Nanobody variants against a bacterial histidine kinase

This site on a bacterial histidine kinase asks a binder to satisfy two kinds of chemistry side by side. Its loops offer a glutamate, asparagines and backbone groups that need hydrogen-bond partners once water is displaced, while neighbouring strands and helices offer tryptophans and aliphatic side chains that suit nonpolar packing. The binder is a nanobody of 124 residues. Every structure and binding effect described here is a computational prediction, not a measurement.

Target sequence: MGCERSHPIFFVLYPLVSLHPIHELLMPHPYHLIVEGNPALIYATRGGSPQKILPILTPFLEKFWRERETFGEYADTPECLVAQLTVRFGFETAEDDFSNIRVGVRFHPEAQYLYWIGLNKDVQVWVPEESYRENPELGLKGCRQWSSS

Starting nanobody: EVQLLESGGGEVQPGGSLRLSCAASGFTLSSSAMSWYRQAPGKQREWVSTIYSGGYTTYAESVKGRFTISRDNAKNTLYLQMSSLRAEDTAVYYCAKSEYPFPYPYSADDPDYWGQGTLVTVKP

Modelled complex:
């Protein structure tokens, strides 16, 4: 029984048979970030739940808007915001291999959350319905707005 | 019951100016992206300009520097100030709104609601 029983083999067996969800490893909530006024759609393949995204996105946007208002310049705000979001979210996800994010103009059918960022500083969270999954070109027309309350 | 009603069209000399209005009802105009489109005789409807919910504006290259989109939130009214008008600006002008937020207007098929249109004629 010794040290080997309570040792790495037992610990390794626990993690290996753990019900730590394969779902978290296989389907970690793909998502879009969408900025009003710019055709680019940021798509990420994991980590897209509101519990993970909003704590990062909200303070980032508060800083972004504060800086814009301080200098009083709006001319390229959608372009600047998309670029800064790409860096912020791409840098966080590129450390181990290929980038988690893509930038394109098409809605991805596997997205589970769509974060719409309005130029009036509004942030909306949208959840795909079956119509979106069948035809992602519907965009937000195929989604319902997520309510935090 | 979103309704859009354009006005202010008419005849104008080349180089002249006109201001189009679009009275909106059934929604708060400042909470939506709003667009102007135009359709010349025998041509497809084409995008002219958009004002987004935060006041950011975009223009088609053919009108940039000559047209200005704006809104009056108290009157719930969208405007298009046109200046340096040319014969090729002759068209029926429409204001338009999408039912859902969109990141960018891509085509004349994107809007869900249209006004009746107002005719602008630039004399030869």
């Amino acid at each position: 029984m010794g040290c080997e029983r309570s040792h790495p083999i037992f610990f390794v067996l626990y993690p290996l048979v753990s019900l730590h969800p394969i779902h978290e490893l296989l389907m970690p909530h793909p998502y879009h970030l969408i900025v009003e006024g710019n055709p680019a759609l940021i798509y990420a393949t994991r980590g897209g739940s509101p519990q993970k995204i909003l704590p990062i996105l909200t303070p980032f946007l508060e800083k972004f808007w504060r800086e814009r208002e301080t200098f009083g310049e709006y001319a390229d705000t959608p372009e600047c915001l998309v670029a800064q979001l790409t860096v912020r979210f791409g840098f966080e996800t590129a450390e181990d291999d290929f980038s988690n994010i893509r930038v394109g103009v098409r809605f991805h059918p596997e997205a589970q959350y769509l974060y719409w960022i309005g130029l009036n500083k509004d942030v909306q969270v949208w959840v795909p319905e079956e119509s979106y999954r069948e035809n992602p070109e519907l965009g937000l027309k195929g989604c319902r707005q997520w309510s935090s309350s | 019951e979103v309704q859009l009603l354009e006005s202010g069209g008419g005849e104008v000399q080349p180089g002249g100016s006109l201001r189009l209005s679009c009275a909106a009802s059934g929604f708060t105009l400042s909470s939506s992206a709003m667009s102007w489109y135009r359709q010349a005789p025998g041509k497809q409807r084409e995008w002219v300009s958009t004002i987004y919910s935060g006041g950011y504006t975009t223009y088609a290259e053919s009108v940039k520097g000559r047209f200005t989109i704006s809104r009056d939130n108290a009157k719930n009214t969208l405007y298009l100030q046109m200046s340096s008008l040319r014969a090729e600006d002759t068209a029926v002008y429409y204001c338009a709104k999408s039912e859902y937020p969109f990141p960018y207007p891509y085509s004349a098929d994107d809007p869900d609601y249209w006004g009746q249109g107002t005719l602008v004629t630039v004399k030869p």

Numbering runs sequentially along each chain and follows no antibody scheme. Each trial is compared with the reference, the best design up to that point, beginning with the starting nanobody.

Trial 1 makes the mutation S53N in CDR2, where Ser53 hydrogen-bonds to target Glu36 through both backbone and side chain and rests against Asn120. The result is a large predicted loss. No reliable binding arrangement emerges, perhaps because the longer amide cannot reproduce the geometry of the small hydroxyl.

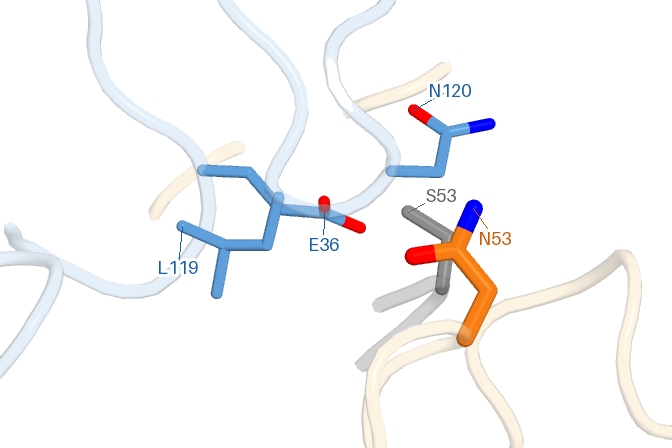
S53N beside target Glu36, Leu119 and Asn120, with the old side chain in gray, the new one in orange and target residues in blue. Here and below, any dashes link polar atoms that lie close in one sampled model; a bond that most other predictions lack is treated as absent in the text.

Trial 2, Y52S, replaces the neighbouring tyrosine, which lies against target Glu36, Gly37 and Leu119. This variant is predicted to bind far more weakly. Its placement on the target is uncertain, and serine is probably too small to bridge the loops that the ring covers.

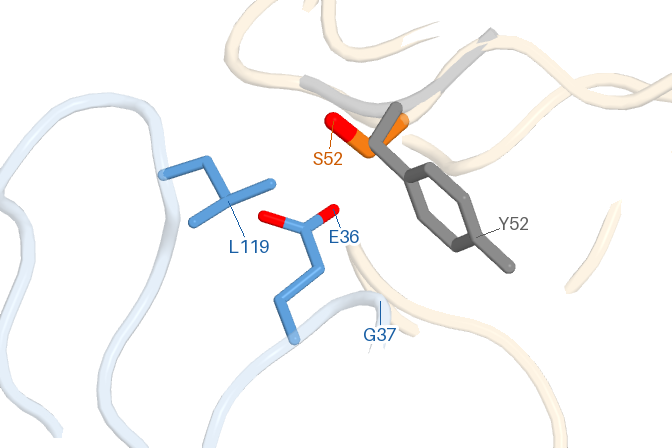
Y52S laid onto the reference pose, with target Glu36, Gly37 and Leu119.

Trial 3 moves to CDR3 with F102I, where Phe102 leans on target Lys141. The mutation is expected to help, and the variant becomes the reference. Ile102 only grazes target Trp116, so direct contacts do not explain the gain. A compact, branched residue may fit more easily between the binder's Pro101 and Pro103.

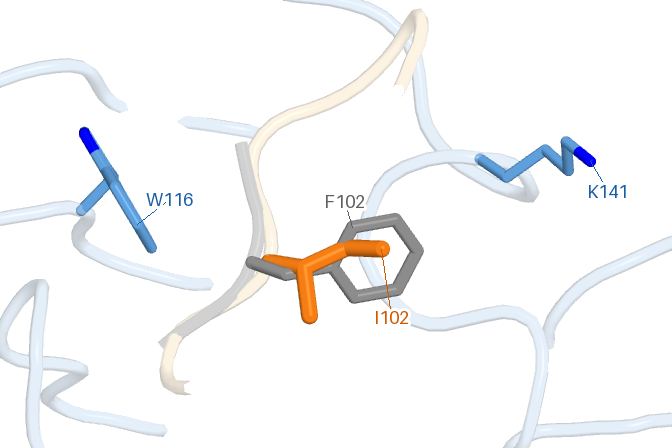
F102I with target Trp116 and Lys141.

In trial 4, Y100Q changes a CDR3 tyrosine that contacts target Trp126 and Lys141. Binding is predicted to weaken. Gln100 reaches both residues as well as Leu140, and the backbone of binder Asp110 gains a hydrogen bond to Lys141. A flexible amide presumably covers this largely nonpolar surface less well than an aromatic ring.

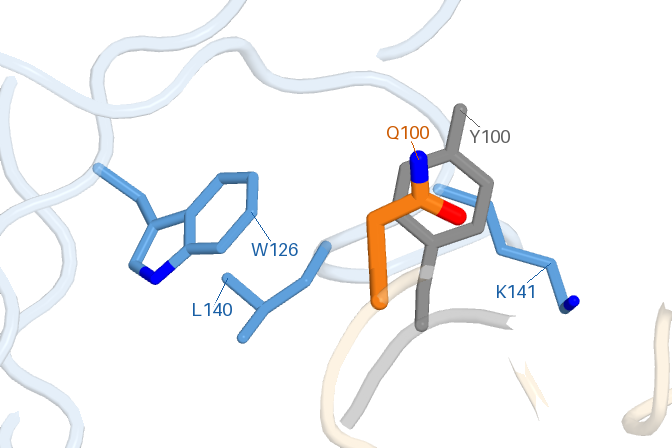
Y100Q with target Trp126, Leu140 and Lys141.

Trial 5 combines A33R, Y52S and S53T. Ala33 in CDR1 brushes target Glu36, against which Tyr52 packs and to which Ser53 hydrogen-bonds. Together the mutations are expected to hurt badly, and the complex has no dependable geometry. Y52S, a large predicted loss by itself, could account for this, so the other two cannot be judged.

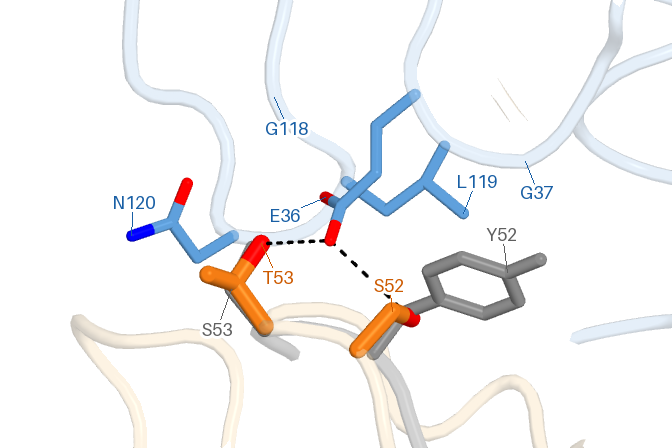
S53T and Y52S among target Glu36, Gly37, Leu119 and Asn120.

Trial 6 exchanges both CDR2 tyrosines through Y52K and Y56S. Tyr52 covers target Glu36, Gly37 and Leu119, and Tyr56 meets Pro78 and Leu119. Much weaker binding is predicted, with no clear docking position. Although lysine could in principle pair with Glu36, removing both rings around Leu119 likely costs too much packing.

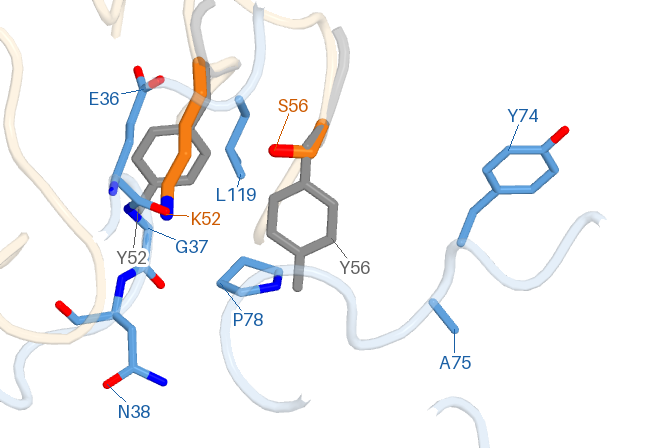
Y56S and Y52K laid onto the reference pose, near target Glu36, Gly37, Pro78 and Leu119.

Trial 7 brings together A33K, G54V and I102F. The old residues touch the target only lightly: Ala33 at Glu36, Gly54 of CDR2 at Leu119 and Asn120, and Ile102 at Trp116. The predicted loss is large, and the new contacts cannot be trusted. Since the starting design docks with Phe102, crowding at position 33 or 54 is a plausible cause, though neither is tested alone.

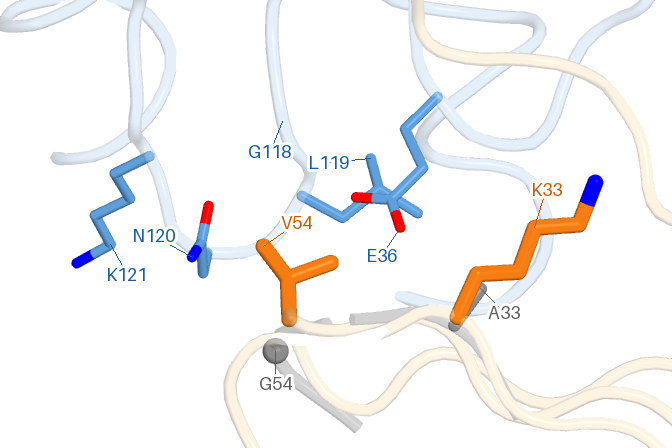
G54V and A33K laid onto the reference pose, near target Glu36, Leu119 and Asn120.

Trial 8 introduces S53K, Y56L and P101Y. Ser53 bonds to target Glu36, Tyr56 lies on Pro78 and Leu119, and Pro101 of CDR3 nestles against Trp116, Trp126 and Leu140. This set is expected to hurt severely. The nanobody finds no convincing position, possibly because large side chains enter two close-fitting places, but the individual effects cannot be separated.

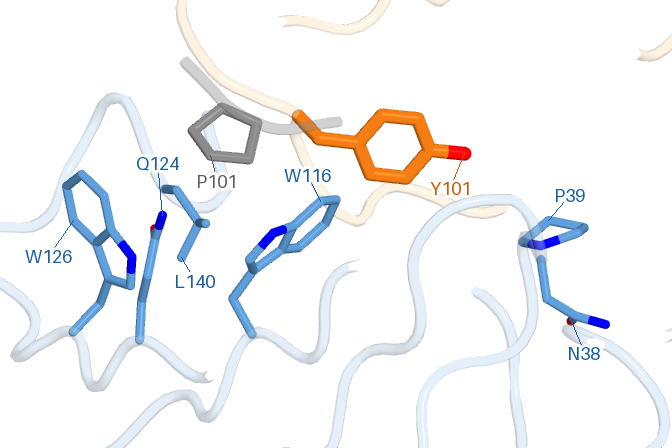
P101Y laid onto the reference pose, near target Trp116, Trp126 and Leu140.

Trial 9 pairs Y100D with I102W. Tyr100 sits against target Trp126 and Lys141, while Ile102 just reaches Trp116. The variant is predicted to bind far more weakly, and its orientation is unresolved. A carboxylate on nonpolar surface, a bulky indole within CDR3, or both may be responsible.

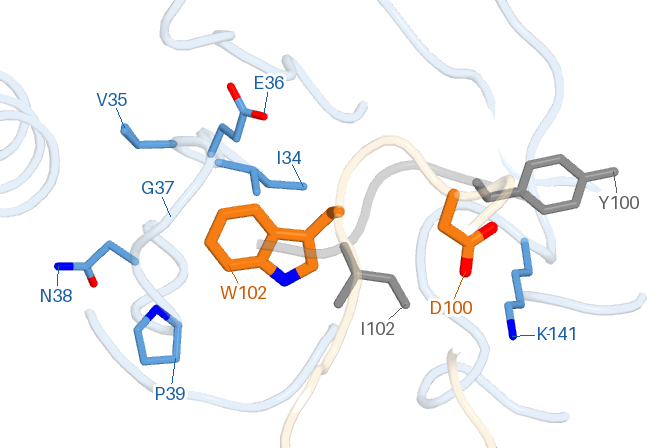
I102W and Y100D with the target stretch from Ile34 to Pro39, and Lys141.

Trial 10, G55S, alters a CDR2 glycine that has no lasting contact with the target. It brings a predicted gain and joins F102I in the reference. Ser55 makes no lasting contact either, but binder Ser53 adds hydrogen bonds to target Asn120 and the backbone of Leu119. Serine is less flexible than glycine and may settle the loop in a shape that favors these bonds.

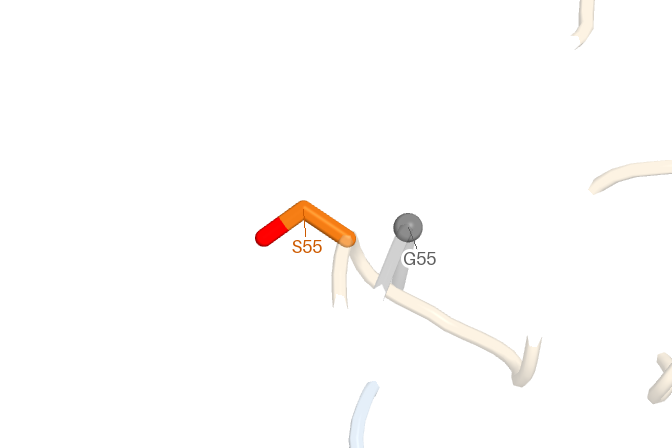
G55S, with no target residue close enough to be drawn.

Trial 11 applies P101I to the proline lodged against target Trp116, Trp126 and Leu140. A large predicted loss follows. Ile101 merely skims target Glu36 and Trp116, and binder Pro103 loses its packing on Trp116 and its backbone hydrogen bonds to Gly37 and Asn38. A salt bridge gained between binder Asp112 and target Lys141 does not compensate. The proline ring seems both to fill the nonpolar patch and to hold CDR3 in register.

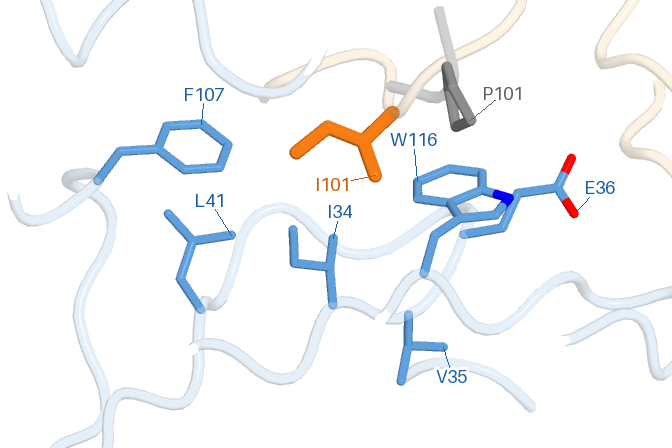
P101I with the earlier binder laid onto the new pose, near target Ile34, Glu36 and Trp116.

Trial 12 consists of S53L, Y100D and Y104M. Ser53 now bonds to target Glu36, Leu119 and Asn120, Tyr100 covers Trp126, Leu140 and Lys141, and Tyr104 of CDR3 lies along Gly37, Asn38 and Pro39. Predicted binding falls sharply, with no well-defined complex. Leucine cannot make the serine's side-chain hydrogen bonds and aspartate lacks the tyrosine's ring, so either could contribute. The part played by Y104M is unknown.

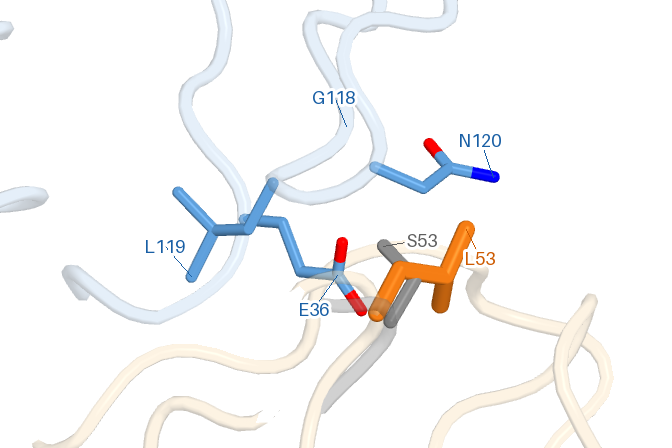
S53L laid onto the reference pose, with target Glu36, Gly118, Leu119 and Asn120.

Trial 13 makes Y100L alone, replacing the ring that spans target Trp126, Leu140 and Lys141. It is expected to hurt greatly. Leu100 keeps only the contact with Lys141, and binder Tyr104 comes away from target Gly37. Taken with the glutamine variant, this suggests that the position needs tyrosine's reach and flat face, and that hydrophobicity alone is insufficient.

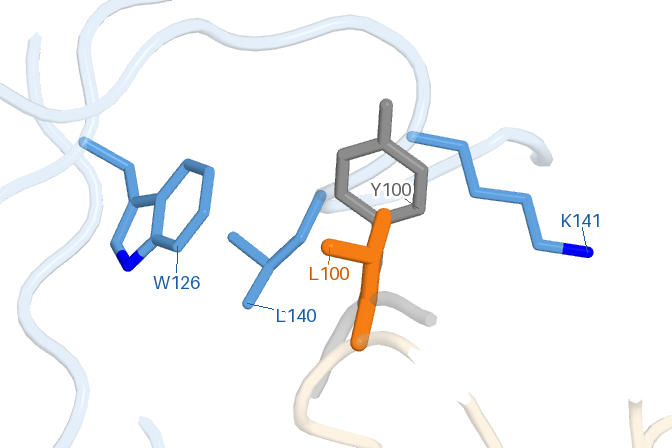
Y100L with target Trp126, Leu140 and Lys141.

In trial 14, S31N changes a CDR1 serine in slight contact with target Asn120. Predicted binding is essentially unchanged, and the reference keeps its serine. Asn31 makes the same glancing contact, as might be expected at the rim of an interface.

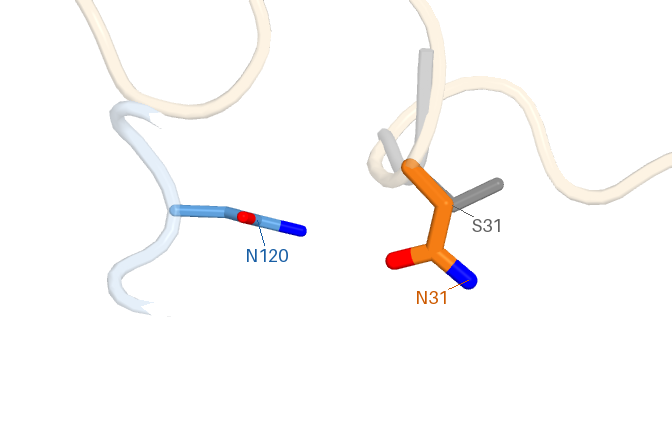
S31N with target Asn120.

Trial 15 combines L29I, M34V and Y104V. Leu29 and Met34 in CDR1 have no persistent target contact, whereas Tyr104 lines target Gly37, Asn38 and Pro39. The variant is predicted to bind more tightly, and all three mutations enter the reference. Val104 keeps the same partners, Ile29 and Val34 stay off the interface, and binder Pro103 loses its backbone hydrogen bond to target Asn38. The contacts leave the gain unexplained, and no single mutation can be credited.

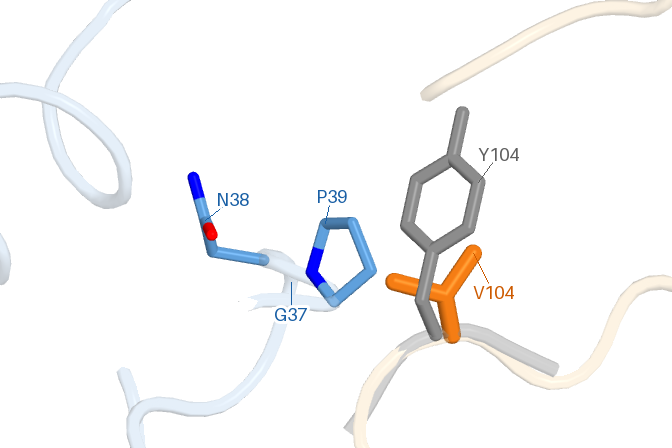
Y104V with target Gly37, Asn38 and Pro39.

Trial 16 restores leucine with I29L and adds T58E in CDR2. Neither Ile29 nor Thr58 touches the target consistently. The pair yields a predicted gain and is carried forward. Leu29 remains out of contact, Glu58 just brushes target Gly37, and binder Pro103 no longer packs against target Trp116. No salt bridge appears for the glutamate, and neither the cause nor each mutation's share is clear.

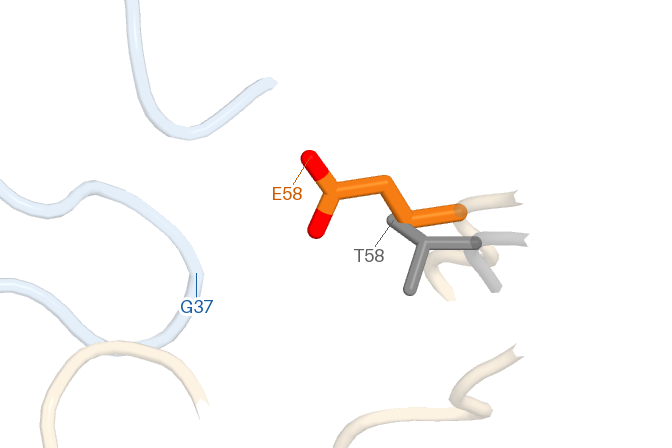
T58E with target Gly37.

The best design overall is that of trial 16, which differs from the start by M34V, G55S, T58E, F102I and Y104V. It is predicted to bind far more tightly than the starting nanobody, and its interface is modelled with confidence.

Final nanobody: EVQLLESGGGEVQPGGSLRLSCAASGFTLSSSAVSWYRQAPGKQREWVSTIYSGSYTEYAESVKGRFTISRDNAKNTLYLQMSSLRAEDTAVYYCAKSEYPIPVPYSADDPDYWGQGTLVTVKP

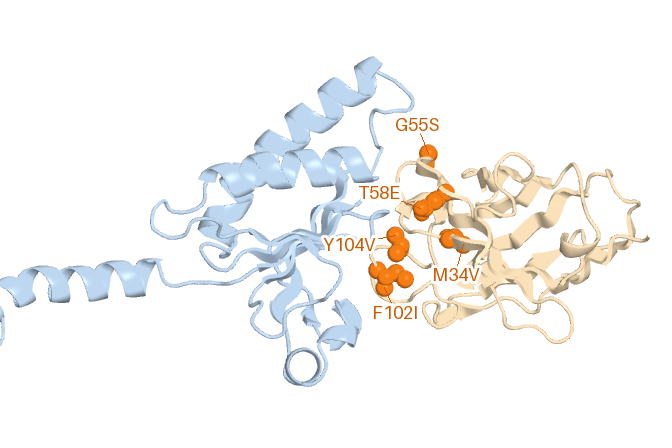
The final complex, with the target in pale blue, the binder in pale orange and the side chains that differ from the start as orange spheres.

The predictions favor a binder that holds this target with CDR2 and CDR3. In CDR2, they favor an aromatic Tyr52 across target Glu36, Gly37 and Leu119, and a small Ser53 hydrogen-bonding to Glu36, Asn120 and the Leu119 backbone. Binder Tyr56 adds packing on target Thr77, Pro78 and Leu119, though it is never varied alone. In CDR3, they favor the ring of Tyr100 over target Trp126, Leu140 and Lys141, a rigid Pro101 against the tryptophans, and the Pro103 backbone paired with target Gly37. Compact, branched side chains suffice at binder positions 102 and 104.

The changes to avoid are removing the rings at binder positions 52 and 100, enlarging Ser53, replacing Pro101 and, less certainly, adding bulk at 33 or 54. The predicted gains come from keeping the central contacts and adjusting the residues around them, as with serine at position 55.